# Designing a minibinder for an RNA polymerase sigma factor

The target is a Sigma-70 family RNA polymerase sigma factor from Spirosomataceae.

Target sequence: MFEVIKDIEIWESFRNGDEDAYSILYREHVGAMYRYGMSLSSLSEYFVFDCIHDVFTEIWAKRATITTPTNIRSYLLKALKNRMQNQILRRESKFLPIKDGEFDELWEDSVSDEMAFFNNYGFSKEELVNKLIAQLPPRQQEALRLRFVEELEYSEVANVMSINRQSAQNLVVRAVEKLRKTFPSLNL

Starting binder: MLDSFLEIARSFSLETKRRFVAIFERMLKNGAFSSEGLKKAFEEALKVLKETIEKGEEEERRR

Backbone model:
């Protein structure tokens, strides 16, 4: 409750052109946006940060007209997801110049780093959890990360994923069921 | 990559520019970047912000 009120106050100051509020929004949310953005695709860190900065550039430009969201974290995660999806569709369009090496390089960098890391013996707990999540169907992975890594309530998970709340809850329940069956010792 | 952000940031107060310098420096120090290209892009953005700050500080000293 108090955290929501403080977030809304910062958002309203930002809407009124408060540059310090804008910097606070960036500092407070860029980490979660990066973490979530990297989980959505195999594209490079450069692509993800470019999309994050596009989101922040756009909200600054439109600050006077953006309605105040109920949850600022979920709003920014959804905006990032939408931006990433739009940029991916643009790059796959015939209208983009042919730069095969650039697209291949972006995809390869993300995938190769993660695969090499998981091949090691002696995984940390965080590494094991990430490996388990990666084996889930993509929508279950996303719902699980939003619920437990980003600590969003089901209504906020649903908002980010553009689905209803029951569907978001069902995805998380299915994901937890699969993890429990695979690793009974997790005590989920 | 950061060009649109830096265009907006040029209009920020010196204090706000210094705040973003601190944020970017912390991201670089904490090893947030695995890509050399991304690391270089942030280093270039830092350089631009710092140059803008230095010019603003010189103008304040003339007063």
């Amino acid at each position: 409750m108090f955290e929501v009120i403080k977030d809304i106050e910062i958002w309203e100051s930002f809407r009124n052109g408060d540059e310090d509020a804008y910097s606070i929004l960036y500092r407070e949310h860029v980490g979660a946006m990066y973490r979530y953005g990297m989980s959505l695709s195999s594209l490079s860190e450069y692509f993800v940060f470019d999309c994050i900065h596009d989101v922040f550039t756009e909200i600054w430009a439109k600050r006077a007209t953006i309605t105040t969201p109920t949850n600022i974290r979920s709003y920014l995660l959804k905006a990032l997801k939408n931006r990433m999806q739009n940029q991916i569709l643009r790059r796959e369009s015939k209208f983009l110049p042919i730069k095969d090496g650039e697209f291949d390089e972006l995809w390869e960098d993300s995938v190769s780093d993660e695969m090499a890391f998981f091949n090691n013996y002696g995984f940390s707990k965080e590494e094991l959890v990430n490996k388990l999540i990666a084996q889930l169907p993509p929508r279950q992975q996303e719902a699980l990360r939003l619920r437990f890594v980003e600590e969003l309530e089901y209504s906020e998970v649903a908002n980010v994923m553009s689905i209803n709340r029951q569907s978001a809850q069902n995805l998380v329940v299915r994901a937890v069921e699969k993890l429990r069956k695979t690793f009974p010792s997790l005590n989920l | 990559m950061l060009d649109s952000f830096l265009e907006i940031a040029r209009s920020f107060s010196l204090e706000t520019k210094r705040r973003f310098v601190a944020i970017f420096e912390r991201m670089l120090k904490n090893g947030a970047f695995s890509s050399e290209g991304l690391k270089k892009a942030f280093e270039e953005a830092l350089k631009v912000l710092k140059e803008t700050i230095e010019k603003g500080e010189e103008e304040e000293r003339r007063r």

Every structure and every effect on binding described here comes from computation, not experiment.

## Contacts from the three binder helices

The first variant, T16H, replaces a helix 2 threonine that rests against target Glu19 and hydrogen-bonds to target Asp20. Predicted binding is much weaker than for the starting design, which remains the running best. The variant cannot be placed reliably on the target; perhaps histidine fits poorly beside this acidic pair.

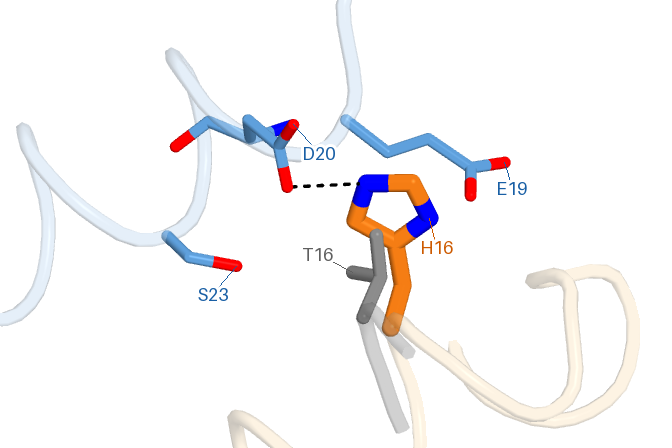
T16H beside target Glu19, Asp20 and Ser23, with the old side chain gray, the new one orange and target residues blue. Each close-up shows one of several predicted models, with close polar atoms joined by dashes; only those that persist from model to model count as bonds in the text.

I8K puts a charge in helix 1, where isoleucine lies against target Thr57 and Trp60. The substitution is predicted to impair binding. No dependable structure emerges, but lysine plausibly covers the tryptophan less well than a branched hydrocarbon does.

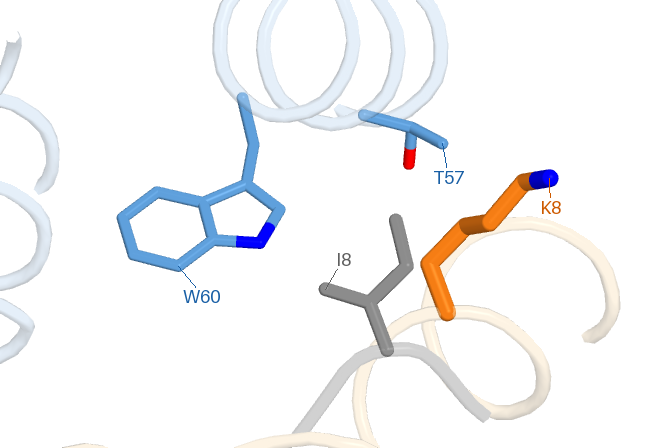
I8K with target Thr57 and Trp60.

R19F/F42D replaces a helix 2 arginine that forms a salt bridge with target Asp20, and a helix 3 ring touching target Phe49 and His53. The result is a large predicted loss, with an uncertain binding mode. Either breaking the ion pair or pressing a carboxylate against aromatic rings could be responsible.

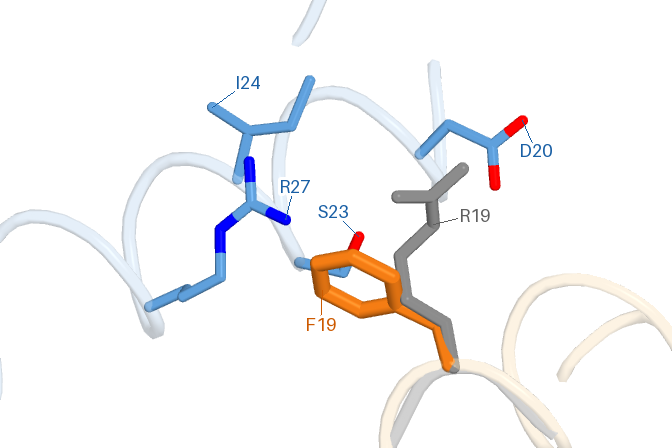
R19F, laid onto the earlier pose, with target Asp20, Ser23 and Arg27.

R19E/F24V reverses that arginine's charge and shrinks a helix 2 residue touching target Tyr26. By the model, this variant is less likely to bind. Its contacts are unresolved, leaving repulsion from target Asp20 and lost aromatic packing as possible causes.

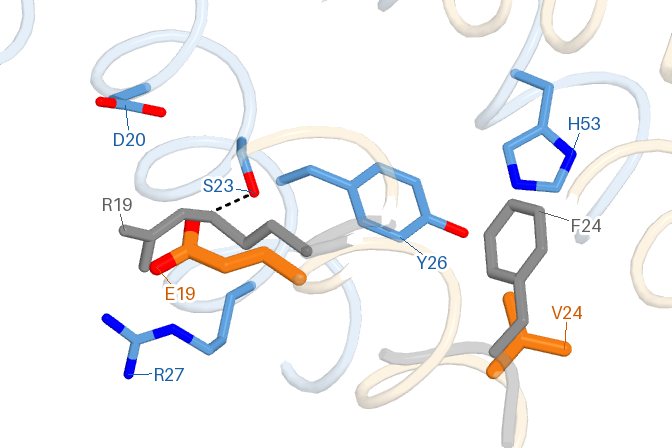
R19E/F24V near target Asp20, Tyr26 and Arg27.

F12R alters the binder's loop between helices 1 and 2, where phenylalanine meets target Glu19, Tyr22 and Trp60. Predicted binding weakens sharply, and no trustworthy complex results. Arginine could pair with the glutamate, but it probably suits the two rings poorly.

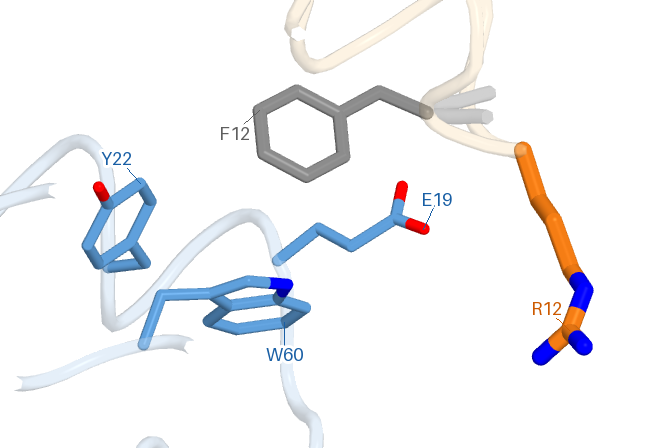
F12R, superimposed on the earlier pose, with target Glu19, Tyr22 and Trp60.

In helix 3, L38E replaces a leucine lying against target Glu45, Tyr46 and Phe49. It brings a predicted loss. The geometry is uncertain, though a carboxylate would likely be costly to bury beside another acid.

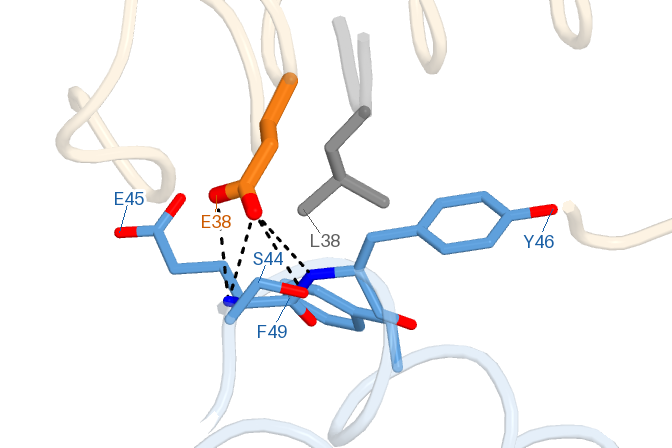
L38E with target Glu45, Tyr46 and Phe49.

## Binder positions 8 and 16 together

I8K/T16F changes both the isoleucine on target Thr57 and Trp60 and the threonine on target Glu19 and Asp20. Predicted binding is weaker, and the binder has no reliable placement. I8K alone also gives a loss, so the phenylalanine need not be at fault.

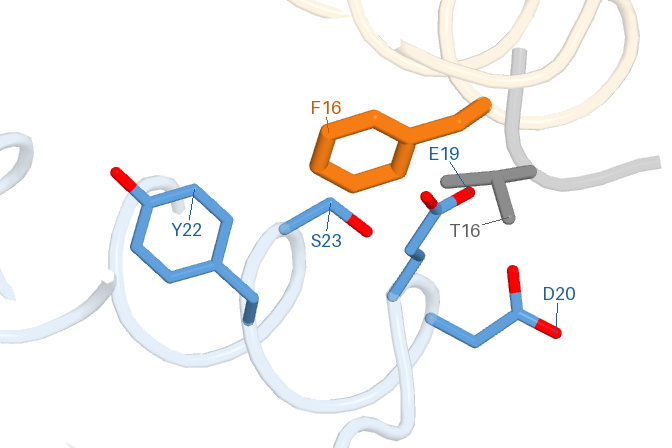
T16F among target Glu19, Asp20, Tyr22 and Ser23.

I8S/T16A puts smaller side chains at those same two contacts. Predicted binding is essentially unchanged, and the pair is not kept. Binder Ser8 only grazes target Thr57, while binder Ala16 still touches target Glu19 but loses the hydrogen bond to Asp20. That bond may be dispensable, or the substitutions may offset each other.

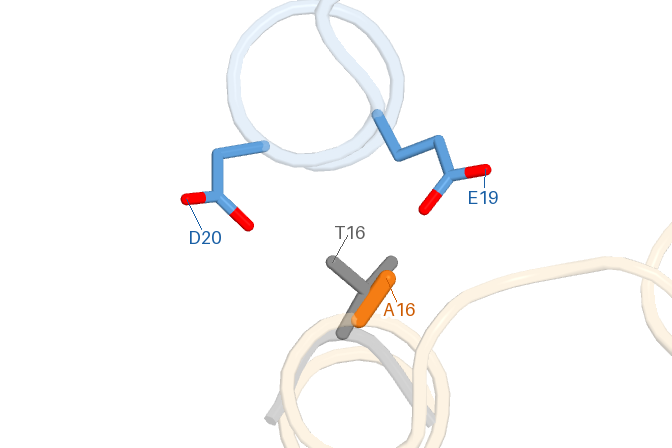
T16A with target Glu19 and Asp20.

## Around target Glu45 and Asp20

S34K replaces a binder loop serine that hydrogen-bonds to target Glu45 through both backbone and side chain. The substitution is predicted to improve binding, and the variant becomes the running best. Only the backbone bond remains, so direct contacts do not explain the gain. Longer-range attraction to nearby target acids may contribute.

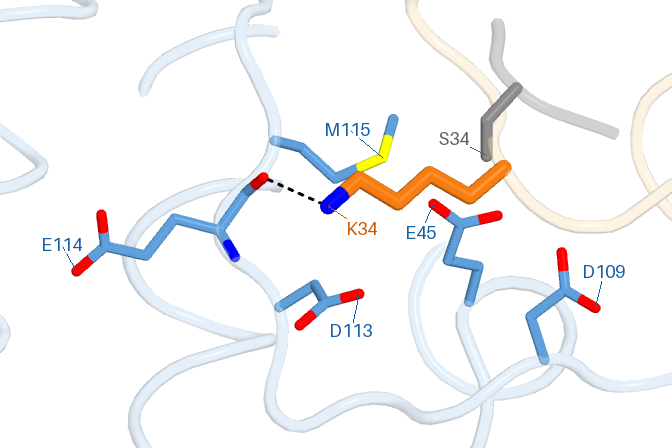
S34K with target Glu45, Asp109, Asp113 and Glu114.

R19K exchanges one cation for another, where arginine pairs with target Asp20 but also lies near target Arg27. It yields a predicted gain and is carried forward. Binder Lys19 keeps the salt bridge without that close approach of like charges, which probably eases repulsion. Elsewhere, binder Ile8 reaches target Tyr22, and binder Ser13 adds a hydrogen bond to target Glu19.

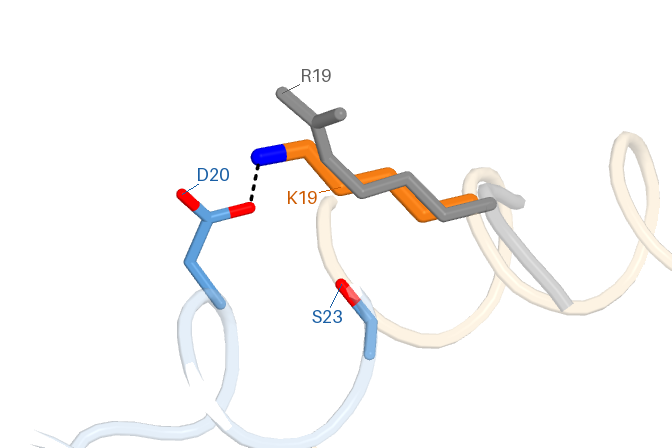
R19K beside target Asp20 and Ser23.

T16H/F42M replaces the threonine now hydrogen-bonded to target Glu19 and the ring on target Phe49 and His53. The model finds this variant far less likely to bind than the running best and gives it no clear position. T16H alone caused a large loss earlier, so the methionine's effect remains unknown.

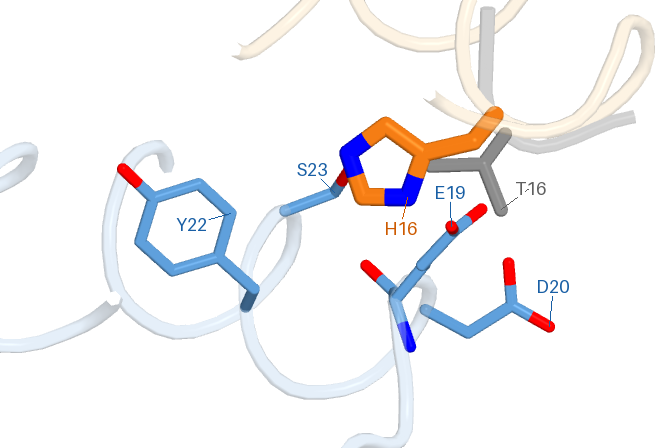
T16H with target Glu19, Asp20, Tyr22 and Ser23.

## The target's aromatic surface

M1N/F12W changes the binder's first residue, which touches target Tyr46, Phe49 and Asp50, and enlarges the ring on target Glu19, Tyr22 and Trp60. The pair is predicted to impair binding. Binder Asn1 keeps target Asp50 and gains a backbone hydrogen bond to Asp54 but leaves both rings, while binder Trp12 loses target Trp60. Either loss of aromatic contact could matter.

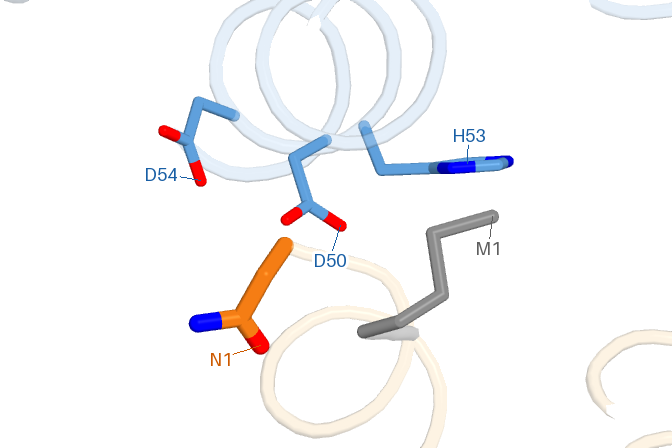
M1N near target Asp50, His53 and Asp54, with the old binder laid onto the new pose.

F24L swaps the ring against target Tyr26 for an aliphatic side chain. A large predicted loss follows. Binder Leu24 scarcely reaches the tyrosine. Together with the earlier valine variant, this suggests that the position needs the reach or flat face of a ring as well as hydrophobicity.

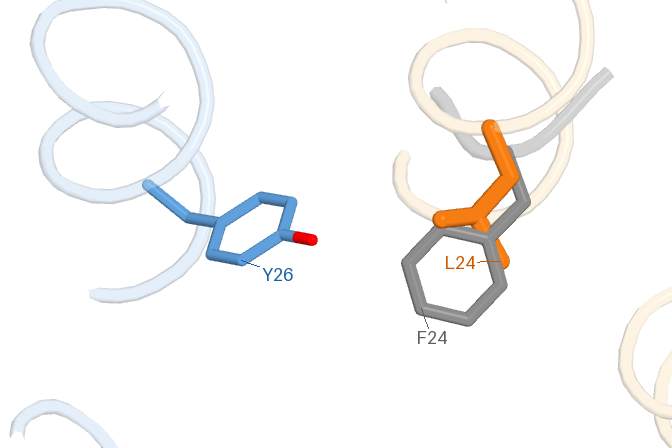
F24L beside target Tyr26.

L38R places a positive charge where leucine meets target Glu45, Tyr46 and Phe49. Predicted binding is much weaker. Binder Arg38 keeps those contacts and even forms a salt bridge with target Asp50, but binder Met1 loses target Tyr46 and Phe49. As with glutamate here, partly burying a charge may cost more than it returns.

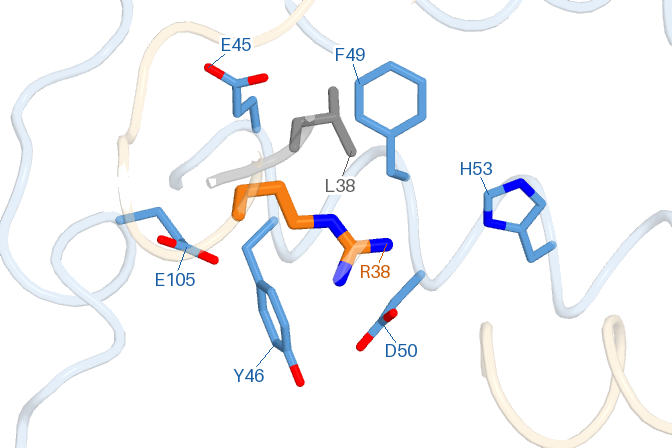
L38R with target Glu45, Tyr46, Phe49 and Asp50.

I8S, now alone, shortens the isoleucine that touches target Tyr22 and Trp60 in the running best. It is predicted to impair binding severely. Binder Ser8 merely brushes target Thr57 and Trp60, suggesting a cost from lost nonpolar packing. The contacts do not explain why I8S/T16A was tolerated; the cost may depend on the alanine or on the substitutions adopted since.

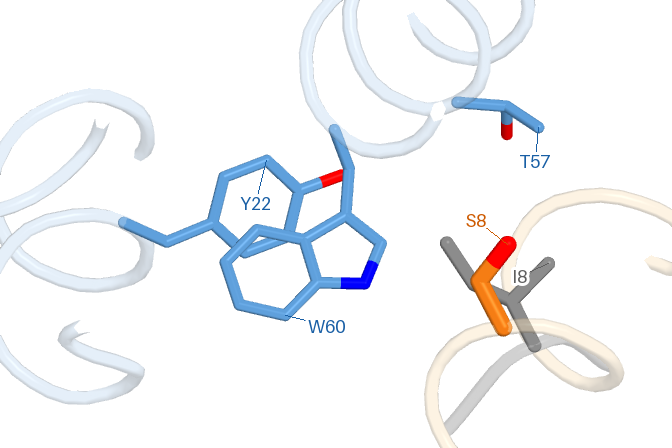
I8S with target Tyr22, Thr57 and Trp60.

F5M replaces a helix 1 ring that contacts target Tyr22 and His53. By the model, the variant is far less likely to bind. Binder Met5 touches target Tyr22 and Tyr26 but not His53, and a flexible chain probably fills this aromatic site less well than a rigid ring.

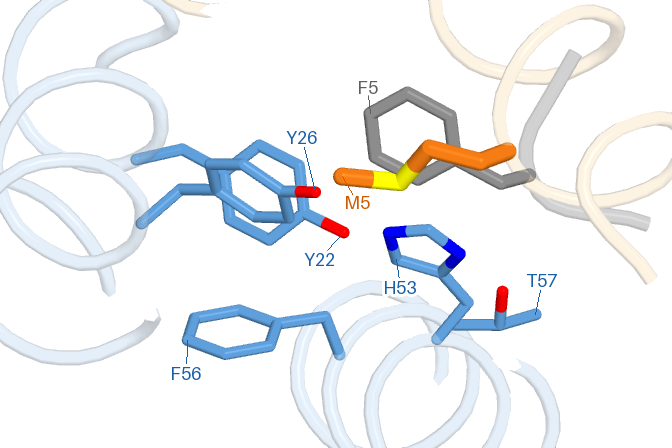
F5M among target Tyr22, Tyr26, His53 and Phe56.

## The binder loop and helix facing target Phe49

F33P/L38Q changes a loop phenylalanine on target Phe49 and the leucine on target Glu45, Tyr46 and Phe49. Predicted binding is stronger, making this the running best. Both new residues keep their predecessors' partners, while binder Phe5 gains target Tyr26 and Phe56. Those gains also appear in losing variants, so they cannot alone explain the result. Proline may stiffen the loop, and glutamine offers polarity without charge, but their effects cannot be separated.

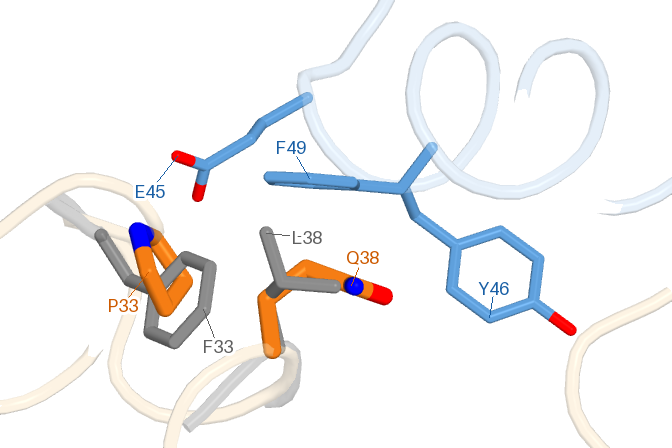
F33P/L38Q with target Glu45, Tyr46 and Phe49.

A32V/Q38V replaces a loop alanine that makes a backbone hydrogen bond with target Tyr34, and the new glutamine on target Glu45, Tyr46 and Phe49. Predicted binding stays about level, and the running best stands. Binder Val32 trades the hydrogen bond for packing against target Tyr34 and Phe49, while binder Val38 retains the glutamine's partners. Position 38 appears to accept several uncharged side chains.

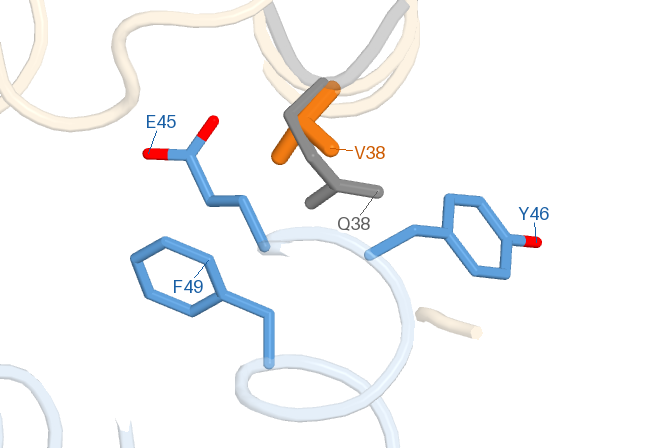
Q38V with target Glu45, Tyr46 and Phe49.

## The whole interface

The best design overall carries R19K/F33P/S34K/L38Q. Its predicted binding is much stronger than that of the starting design, and its interface is modelled with confidence.

Final binder: MLDSFLEIARSFSLETKRKFVAIFERMLKNGAPKSEGQKKAFEEALKVLKETIEKGEEEERRR

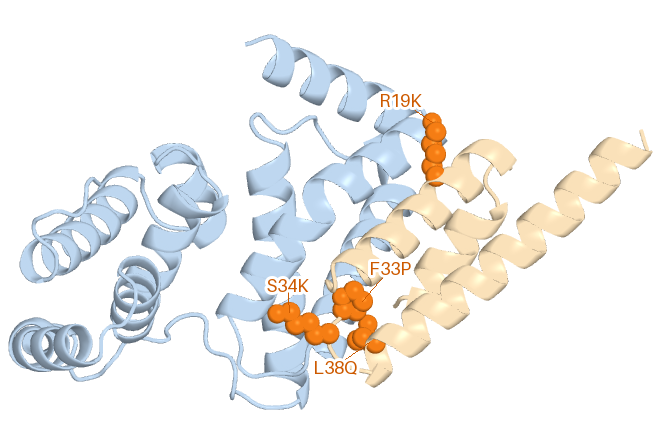
The final complex, with the target pale blue, the binder pale orange and side chains that differ from the start as orange spheres.

The predictions favor a binder that covers the target's aromatic residues with large nonpolar side chains. Single substitutions support phenylalanine at binder positions 5, 12 and 24 and isoleucine at 8, which together face target Tyr22, Tyr26, His53 and Trp60. Binder Phe42 may matter too, but it changes only in paired substitutions. Binder Phe20, Ile23 and Met27 add packing that remains untested.

Around this core, the model prefers lysine at binder position 19, paired with target Asp20, and at 34, near target Glu45. Binder position 38 suits an uncharged residue, with glutamine favored in combination with proline at 33.

The predictions argue against histidine at binder position 16, a charge at 8, 12 or 38, and aliphatic replacements for the rings at 5 and 24. On this target, positive charge appears useful beside acidic residues, provided it leaves the nonpolar packing intact.